# Shaping a minibinder interface on a bacterial thioesterase superfamily protein

The starting design was an 83-residue helical minibinder, modelled against a patch made mostly of loops on a bacterial thioesterase superfamily protein.

Target sequence: MSRKAYFSSPSGCPAPLCHTVERTVRFEEVDPMNIVWHGRYPGYFEDGRVALGDMYGIGYMDLYKYKIAAPIKKMQVDYIKPLHFGETFSIETMLHWTEAARMNYEFIIRNSDGEKTTTGCTVQLFVQDGELMMYQPDFFAEMCLKWKENSLSPLRPASR

Starting binder sequence: ETLREYMLRNQRRYADFLRRAREEQGNRLKAYLLPLVRRIAAGNPDLSPESRRHLRQFAAFIEEFTDEELDELEAFDWSVYAN

Modelled complex:
Amino acid sequence: MSRKAYFSSPSGCPAPLCHTVERTVRFEEVDPMNIVWHGRYPGYFEDGRVALGDMYGIGYMDLYKYKIAAPIKKMQVDYIKPLHFGETFSIETMLHWTEAARMNYEFIIRNSDGEKTTTGCTVQLFVQDGELMMYQPDFFAEMCLKWKENSLSPLRPASR
Amino acid sequence: ETLREYMLRNQRRYADFLRRAREEQGNRLKAYLLPLVRRIAAGNPDLSPESRRHLRQFAAFIEEFTDEELDELEAFDWSVYAN
Repeated sequence: MSRKAYFSSPSGCPAPLCHTVERTVRFEEVDPMNIVWHGRYPGYFEDGRVALGDMYGIGYMDLYKYKIAAPIKKMQVDYIKPLHFGETFSIETMLHWTEAARMNYEFIIRNSDGEKTTTGCTVQLFVQDGELMMYQPDFFAEMCLKWKENSLSPLRPASR
Repeated sequence: ETLREYMLRNQRRYADFLRRAREEQGNRLKAYLLPLVRRIAAGNPDLSPESRRHLRQFAAFIEEFTDEELDELEAFDWSVYAN
């Protein structure tokens, strides 16, 4: 039984760009039951998104270089089972293809046993000069072209 | 001037296109705009490759949102993110 997909994948579109980082649950992230407080998950998603974005030249520093803000317009978090203090978990991040001026990120968090604990998505838009962009900024379109042509290479390893 | 002519002259003014289309069609924004934008992007020989690309991306953008979401995007004060 599959859940509804967060994003559509039209026939013939490029496969998502993927990157996985690992984290360990810290003491300050858990509630008194040693379960990660639900409010921490947007930060975990951000960690994955930053790592993937830096890898492909569409991260925070790239946006800043071009004077583009990329606010989150939508976030969904689906809680499946808890993470516990001291547990190592992975954050799998997927950037889904789109021709539109938006970044469609999907996330899957897995515990140390490889079980999905959390899934979710974020959608970011592009804002330049105080105006919403309804077409892709050039740097993003250039990355997308390479992605579509299967010529995209990581710029640098993402930090952990 | 027609909306088509306005769009070709003001390619960076897509929010205005949404607003004008909404004033004319109300809750049928996508049904009105998508065919028009796609027809211009596909059929107008005078478009530069860049302008044609931007129009296709605009069509993709409005397709990925509901009419209600497009209204919210148009009404929001994006200048809060200006530097």

Binder helix 3 lay across target residues Thr98 to Arg102 and Leu132 to Gln136, while helix 1 touched target Met134 and Tyr135. Helix 4 met target Lys73 and Leu132, and the tail after it reached target Ala69, Pro71, Val127 and Gly130.

All structures and binding outcomes here were computational estimates, and none was measured. Each mutant was compared with the baseline, the best design up to that point.

## The tail and helix 3

The first mutant changed binder Asn83 to Gln, at a terminal position with no stable target contact. The edit was predicted to be tolerated, without a clear gain, and was not kept. Gln83 rested against target Lys67, while binder Glu64 lost a backbone hydrogen bond to target Arg102. A contact at a chain end may be too mobile to add much.

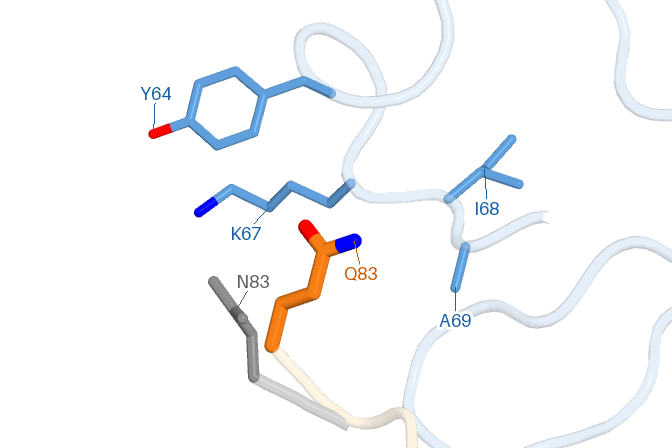
Binder Asn83 to Gln near target Lys67 and Ile68, with the old side chain in gray, the new one in orange and target residues in blue. The close-ups each come from a single predicted structure, whose polar contacts are dashed; the description keeps to bonds found in a majority of the models.

The next mutant combined His54 to Asp, Phe58 to Ala, Ser79 to Asn and Tyr81 to Phe. On the target, His54 had touched Tyr135, Phe58 had touched Met134, Ser79 had bonded backbone to backbone with Gly130, and Tyr81 had covered Ala69, Pro71 and Val127. The calculation strongly disfavored the set. It produced no reliable placement, so new contacts could not be read. Removing the Phe58 ring was one plausible cause among the four edits.

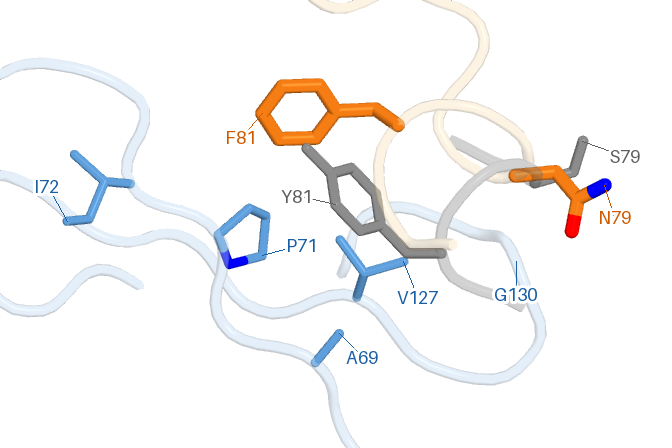
Binder Tyr81 to Phe and Ser79 to Asn, overlaid on the earlier pose beside target Ala69, Pro71, Val127 and Gly130.

Leu29 to Gln, His54 to Lys, Ala82 to Arg and Asn83 to Gln were then made together. Of the old residues, His54 had leaned on target Tyr135 and Ala82 had grazed target Gly130, while the others had no lasting contact. The predicted effect was positive, and this mutant became the baseline. Lys54 kept the Tyr135 contact and formed a salt bridge with target Asp138, and Arg82 lay against Gly130 and hydrogen-bonded to the backbone of target Asp129. These gains may have outweighed binder Glu50 approaching the like-charged Asp138 and binder Glu64 loosening its hold on target Arg102.

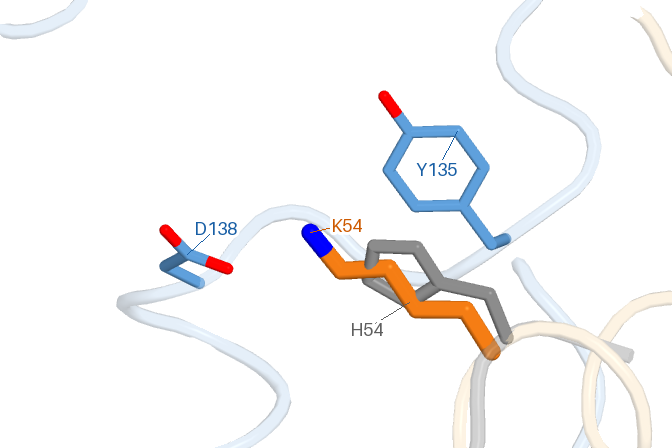
Binder His54 to Lys beside target Tyr135 and Asp138.

## The nonpolar patch around binder Phe61

Another mutant carried Lys54 to Ile, Phe61 to Tyr and Leu73 to Trp. Lys54 had engaged target Tyr135 and Asp138, Phe61 target Ala101, Leu132 and Met134, and Leu73 target Lys73 and Leu132. The combination was predicted to be very damaging. Ile54 could not form the salt bridge, Tyr61 touched target Ala100 and Leu132, and Trp73 exchanged target Leu132 for Leu125. The lost charge and the added bulk could both have contributed.

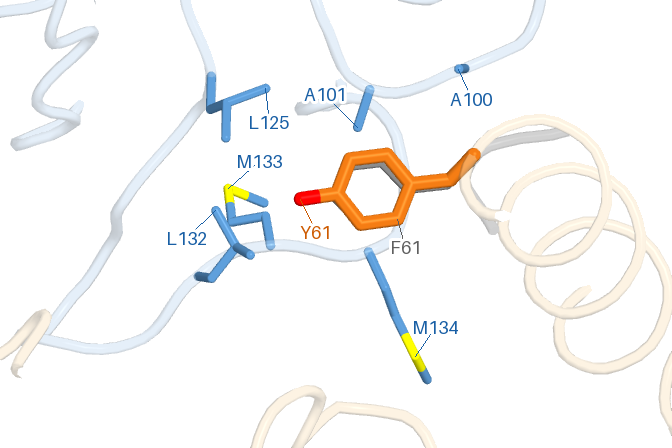
Binder Phe61 to Tyr among target Ala100, Ala101, Leu132 and Met134.

Phe61 to Gln, on its own, replaced the ring that met target Ala101, Leu132 and Met134. This was disfavored by the calculation. Gln61 touched target Ala100, Ala101 and Met134 and hydrogen-bonded to the Ala101 backbone, but no longer reached Leu132. A new hydrogen bond apparently did not repay the loss of an aromatic ring in nonpolar surroundings.

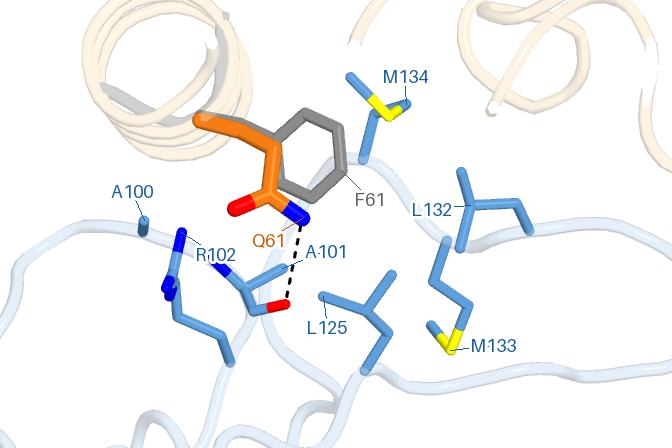
Binder Phe61 to Gln with target Ala100, Ala101, Leu132 and Met134.

Next came Ala15 to Glu, Phe65 to His and Ser79 to Gly. Ala15 had brushed target Met134, Phe65 had rested on target Leu125, and Ser79 had paired with the backbone of target Gly130. The predicted effect was negative. Glu15 made no stable contact, His65 turned to hydrogen-bond with target Arg102, and Gly79 kept the backbone bond. Giving up the phenylalanine's nonpolar contact, or loosening the tail with glycine, may have been the cost.

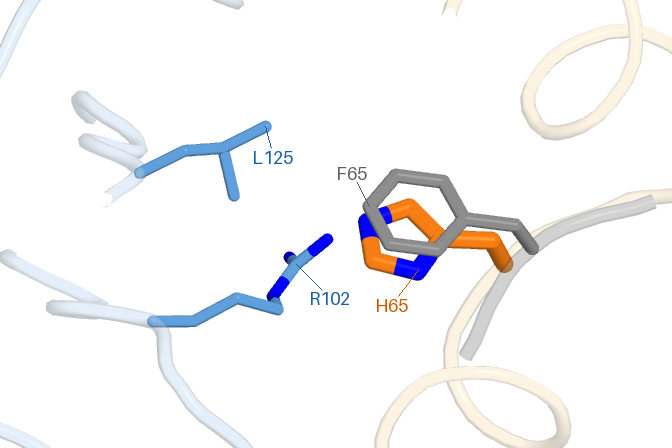
Binder Phe65 to His near target Arg102 and Leu125.

## Helix 2 and the polar site at target Arg102

Lys30 to Ala shortened a helix 2 residue that had no consistent partner on the target. The edit was predicted to be advantageous and joined the baseline. Ala30 and binder Phe17 now touched target Met134, binder Asn27 bonded to the backbone of target Leu132, and binder Arg28 formed a salt bridge with target Asp129. Binder Tyr14 and Phe61 gave up their Met134 contacts. Removing a long, charged side chain probably let helix 2 settle against this target loop.

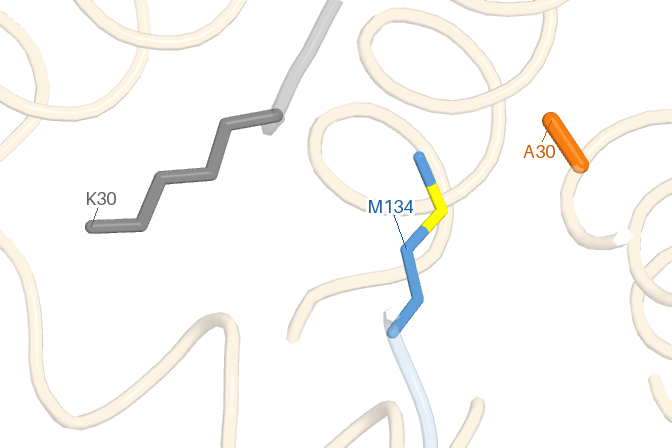
Binder Lys30 to Ala beside target Met134, with the old binder overlaid on the new pose.

Glu64 to Gln altered a residue that, in this baseline, hydrogen-bonded to target Thr98 and Asn104 and held target Arg102 through packing, a backbone bond and a salt bridge. The predicted effect was strongly negative. Gln64 kept only the packing and backbone bond, and the recently gained contacts of binder Phe17, Asn27 and Arg28 disappeared. Since the two side chains are almost the same size, the carboxylate's charge and hydrogen-bond acceptors were the likely difference.

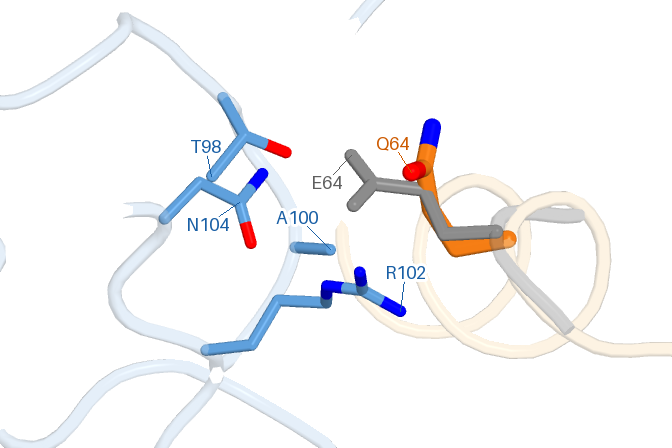
Binder Glu64 to Gln among target Thr98, Arg102 and Asn104.

A further mutant joined Asn27 to Tyr, Ala30 to Trp, Glu72 to Asp and Tyr81 to Phe. Asn27 had bonded to target Leu132 and, like Ala30, touched target Met134. Glu72 had paired with target Lys73, and Tyr81 had covered target Ala69, Pro71 and Val127. The mutant was heavily disfavored. Phe81 preserved its contacts, but Tyr27 lost the hydrogen bond, and neither Trp30 nor the shorter Asp72 held the target. As with lysine, a large residue at position 30 may have kept helix 2 from settling.

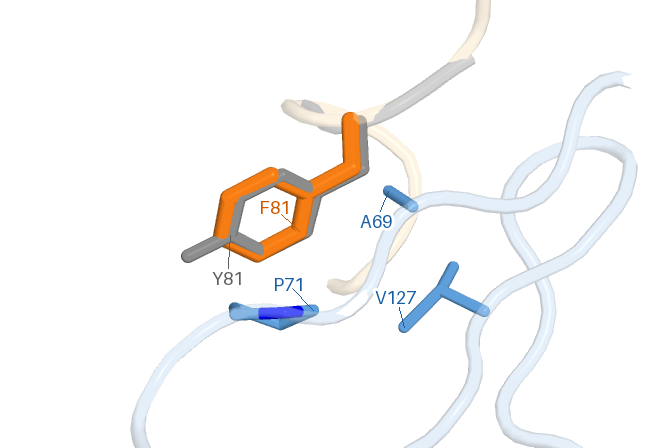
Binder Tyr81 to Phe against target Ala69, Pro71 and Val127.

## Positions outside the contact surface

Tyr14 to Met, Ala31 to Ser and Glu74 to Ala changed three residues without persistent target contacts. Together they were predicted to be severely damaging. The new residues also stayed clear of the target, yet binder Arg28, Gln29 and Ala30 lost contacts with target Asp129, Tyr135 and Met134, respectively. This suggested an indirect disturbance of helix 2, perhaps because serine favors helices less than alanine does.

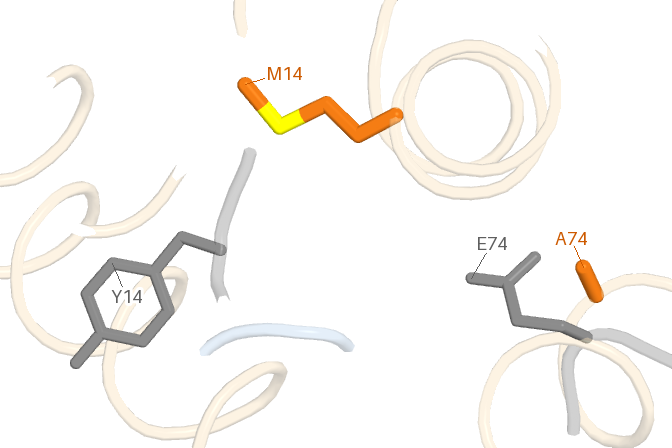
Binder Tyr14 to Met and Glu74 to Ala, with the old binder superposed on the new pose.

Arg39 to Met changed another helix 2 residue with no regular target contact. The calculation disfavored it strongly. Met39 found no partner either, and the interface contacts were unchanged, so they did not explain the result.

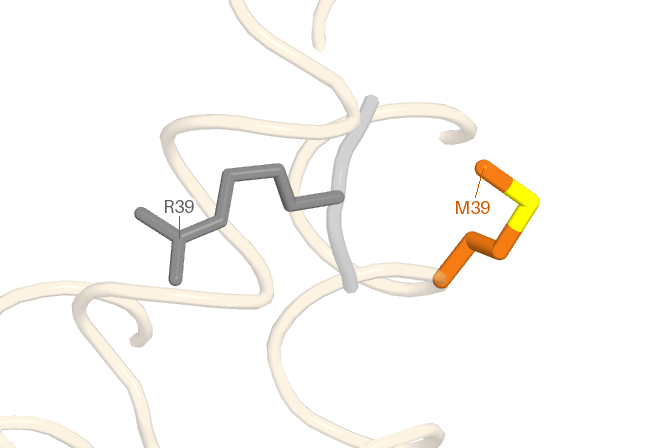
Binder Arg39 to Met, with the old binder aligned to the new pose.

Thr66 to Asp placed a charge at a loop position that had no firm contact with the target. The predicted effect was neutral, and the baseline stayed. Asp66 remained unengaged, while binder Glu64 lost hydrogen bonds to target Arg102 and Asn104, and binder Phe65 slipped off Arg102. Some individual contacts at this site therefore seemed dispensable.

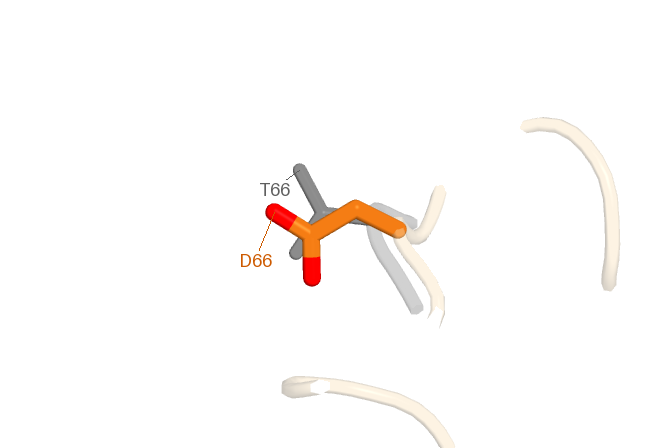
Binder Thr66 to Asp, with no target residue near enough to draw.

## Along the target loop from Asp129 to Tyr135

Asn27 to Thr, Glu72 to Asp and Arg82 to Tyr were tried together. Asn27 had engaged target Leu132 and Met134, Glu72 target Lys73, and Arg82 target Asp129 and Gly130. A large negative effect was predicted. Thr27 only skimmed Met134, Asp72 again lacked the salt bridge, and Tyr82 kept the packing but not the bond to the Asp129 backbone. Binder Arg28 also lost its links to target Asp129 and Glu131. The combined loss of polar anchors was the likely cause.

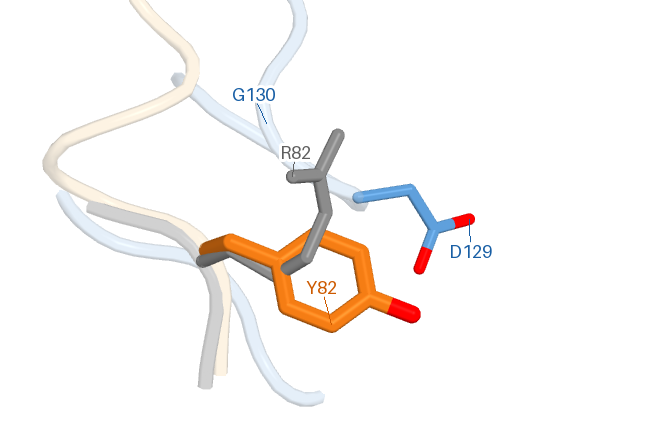
Binder Arg82 to Tyr beside target Asp129 and Gly130.

The following mutant held Phe17 to Leu, Gln29 to Met, Lys54 to His and Arg82 to Ala. Phe17 had touched target Met134, Lys54 target Tyr135, and Arg82 target Asp129 and Gly130. Gln29 by now lay on target Met133 and Tyr135 and bonded to the backbone of Met134 and Tyr135. These edits were predicted to be highly damaging. His54 retained its contact, but Leu17 and Met29 disengaged and Ala82 scarcely reached Gly130. Methionine cannot reproduce glutamine's hydrogen bonds, which may account for part of the loss.

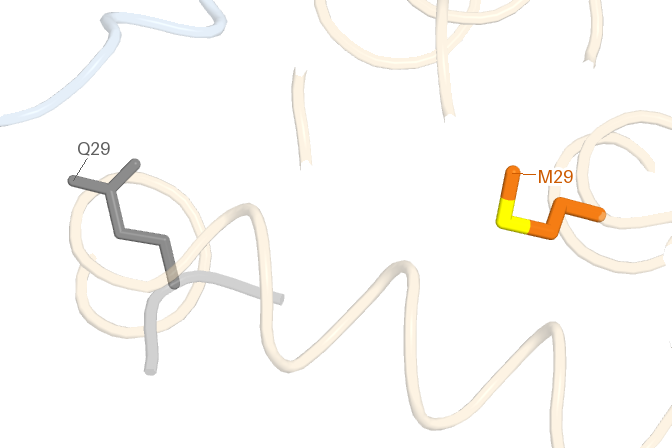
Binder Gln29 to Met, with the old binder overlaid on the new pose.

Tyr6 to Arg, Tyr14 to Met and Tyr32 to Phe replaced three tyrosines, of which only Tyr32 had a stable partner, target Tyr135. The calculation favored this mutant, and it became the baseline. Arg6 and Met14 stayed off the target, and Phe32 only grazed Tyr135. Binder Leu18 and Gln29 gained packing against target Met134 as Ala30 lost it, while binder Phe61 and Leu73 left target Leu132 and Leu73 met target Leu125. The benefit may have come from this repacking, although no single edit could be credited.

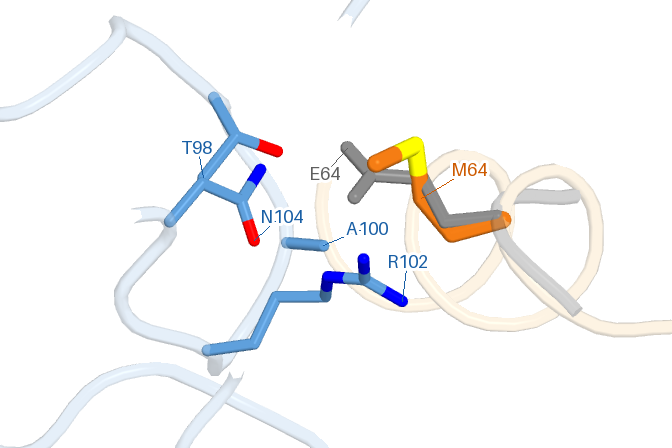
Binder Glu64 to Met with target Thr98, Arg102 and Asn104.

Correction of order: that view belongs to a mutant tried just before the three tyrosine edits, on the baseline that still held those tyrosines. It combined Arg56 to Ala, Glu64 to Met and Leu73 to Phe. Arg56 had brushed target Glu99, Glu64 had bonded to target Thr98, Arg102 and Asn104, and Leu73 had touched target Lys73 and Leu132. It was strongly disfavored and gave no dependable pose. Loss of the carboxylate was a likely contributor, as with Glu64 to Gln.

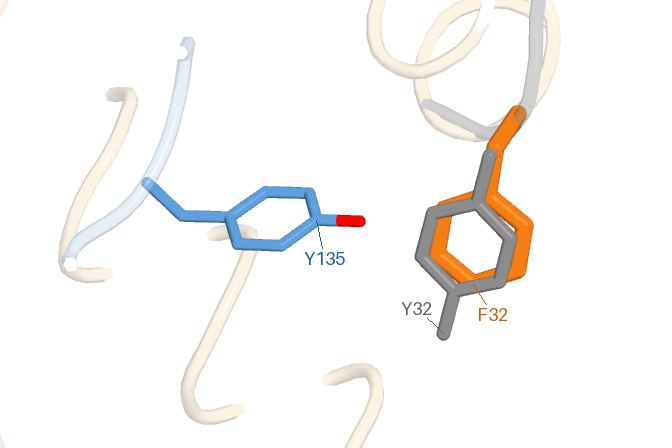
Binder Tyr32 to Phe beside target Tyr135.

With the three tyrosine edits in place, Ala21 to Lys, Phe32 to Asp and Leu33 to Ala followed. Ala21 had lightly touched target Met134, Phe32 had grazed target Tyr135, and Leu33 had rested on both. The predicted effect was sharply negative. None of the new residues held the target, and binder Arg28 lost its salt bridges with target Asp129 and Glu131. Adding charges and removing bulk probably spoiled the nonpolar face of helix 2.

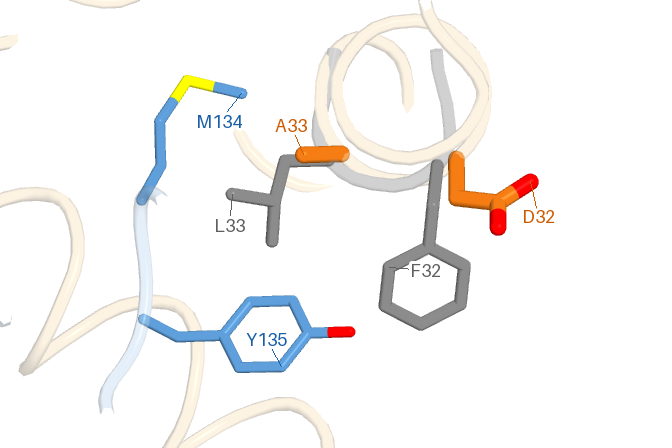
Binder Leu33 to Ala and Phe32 to Asp near target Met134 and Tyr135.

## The whole interface

The best design carried Tyr6 to Arg, Tyr14 to Met, Leu29 to Gln, Lys30 to Ala, Tyr32 to Phe, His54 to Lys, Ala82 to Arg and Asn83 to Gln. It was strongly favored over the start, and its interface was predicted with confidence.

Final binder sequence: ETLRERMLRNQRRMADFLRRAREEQGNRQAAFLLPLVRRIAAGNPDLSPESRRKLRQFAAFIEEFTDEELDELEAFDWSVYRQ

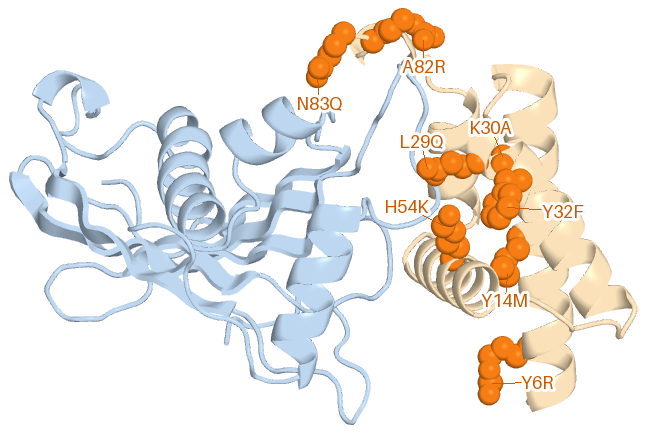
The final complex, with the target in pale blue, the binder in pale orange and side chains that differ from the start as orange spheres.

The predictions favored nonpolar cover for target Met134 and Tyr135, supplied by binder Phe17, Leu18, Leu33 and Phe58, with a small residue at binder position 30. They favored phenylalanine at position 61 against target Ala100 and Ala101, and glutamate at 64 among target Thr98, Arg102 and Asn104. In the preferred design, binder Asn27, Gln29, Gln57, Ser79 and Arg82 bonded to the target's loop backbone, and binder Arg28, Arg56 and Glu72 met opposite charges. Binder Trp78 and Tyr81 set aromatic rings against target Val127.

The calculation disfavored removing the charge at 64, making 61 polar and replacing Arg39 with methionine. It also disfavored combinations that enlarged position 30, shortened Glu72, stripped the nonpolar face of helix 2 or gave up hydrogen bonds to the target's loop backbone.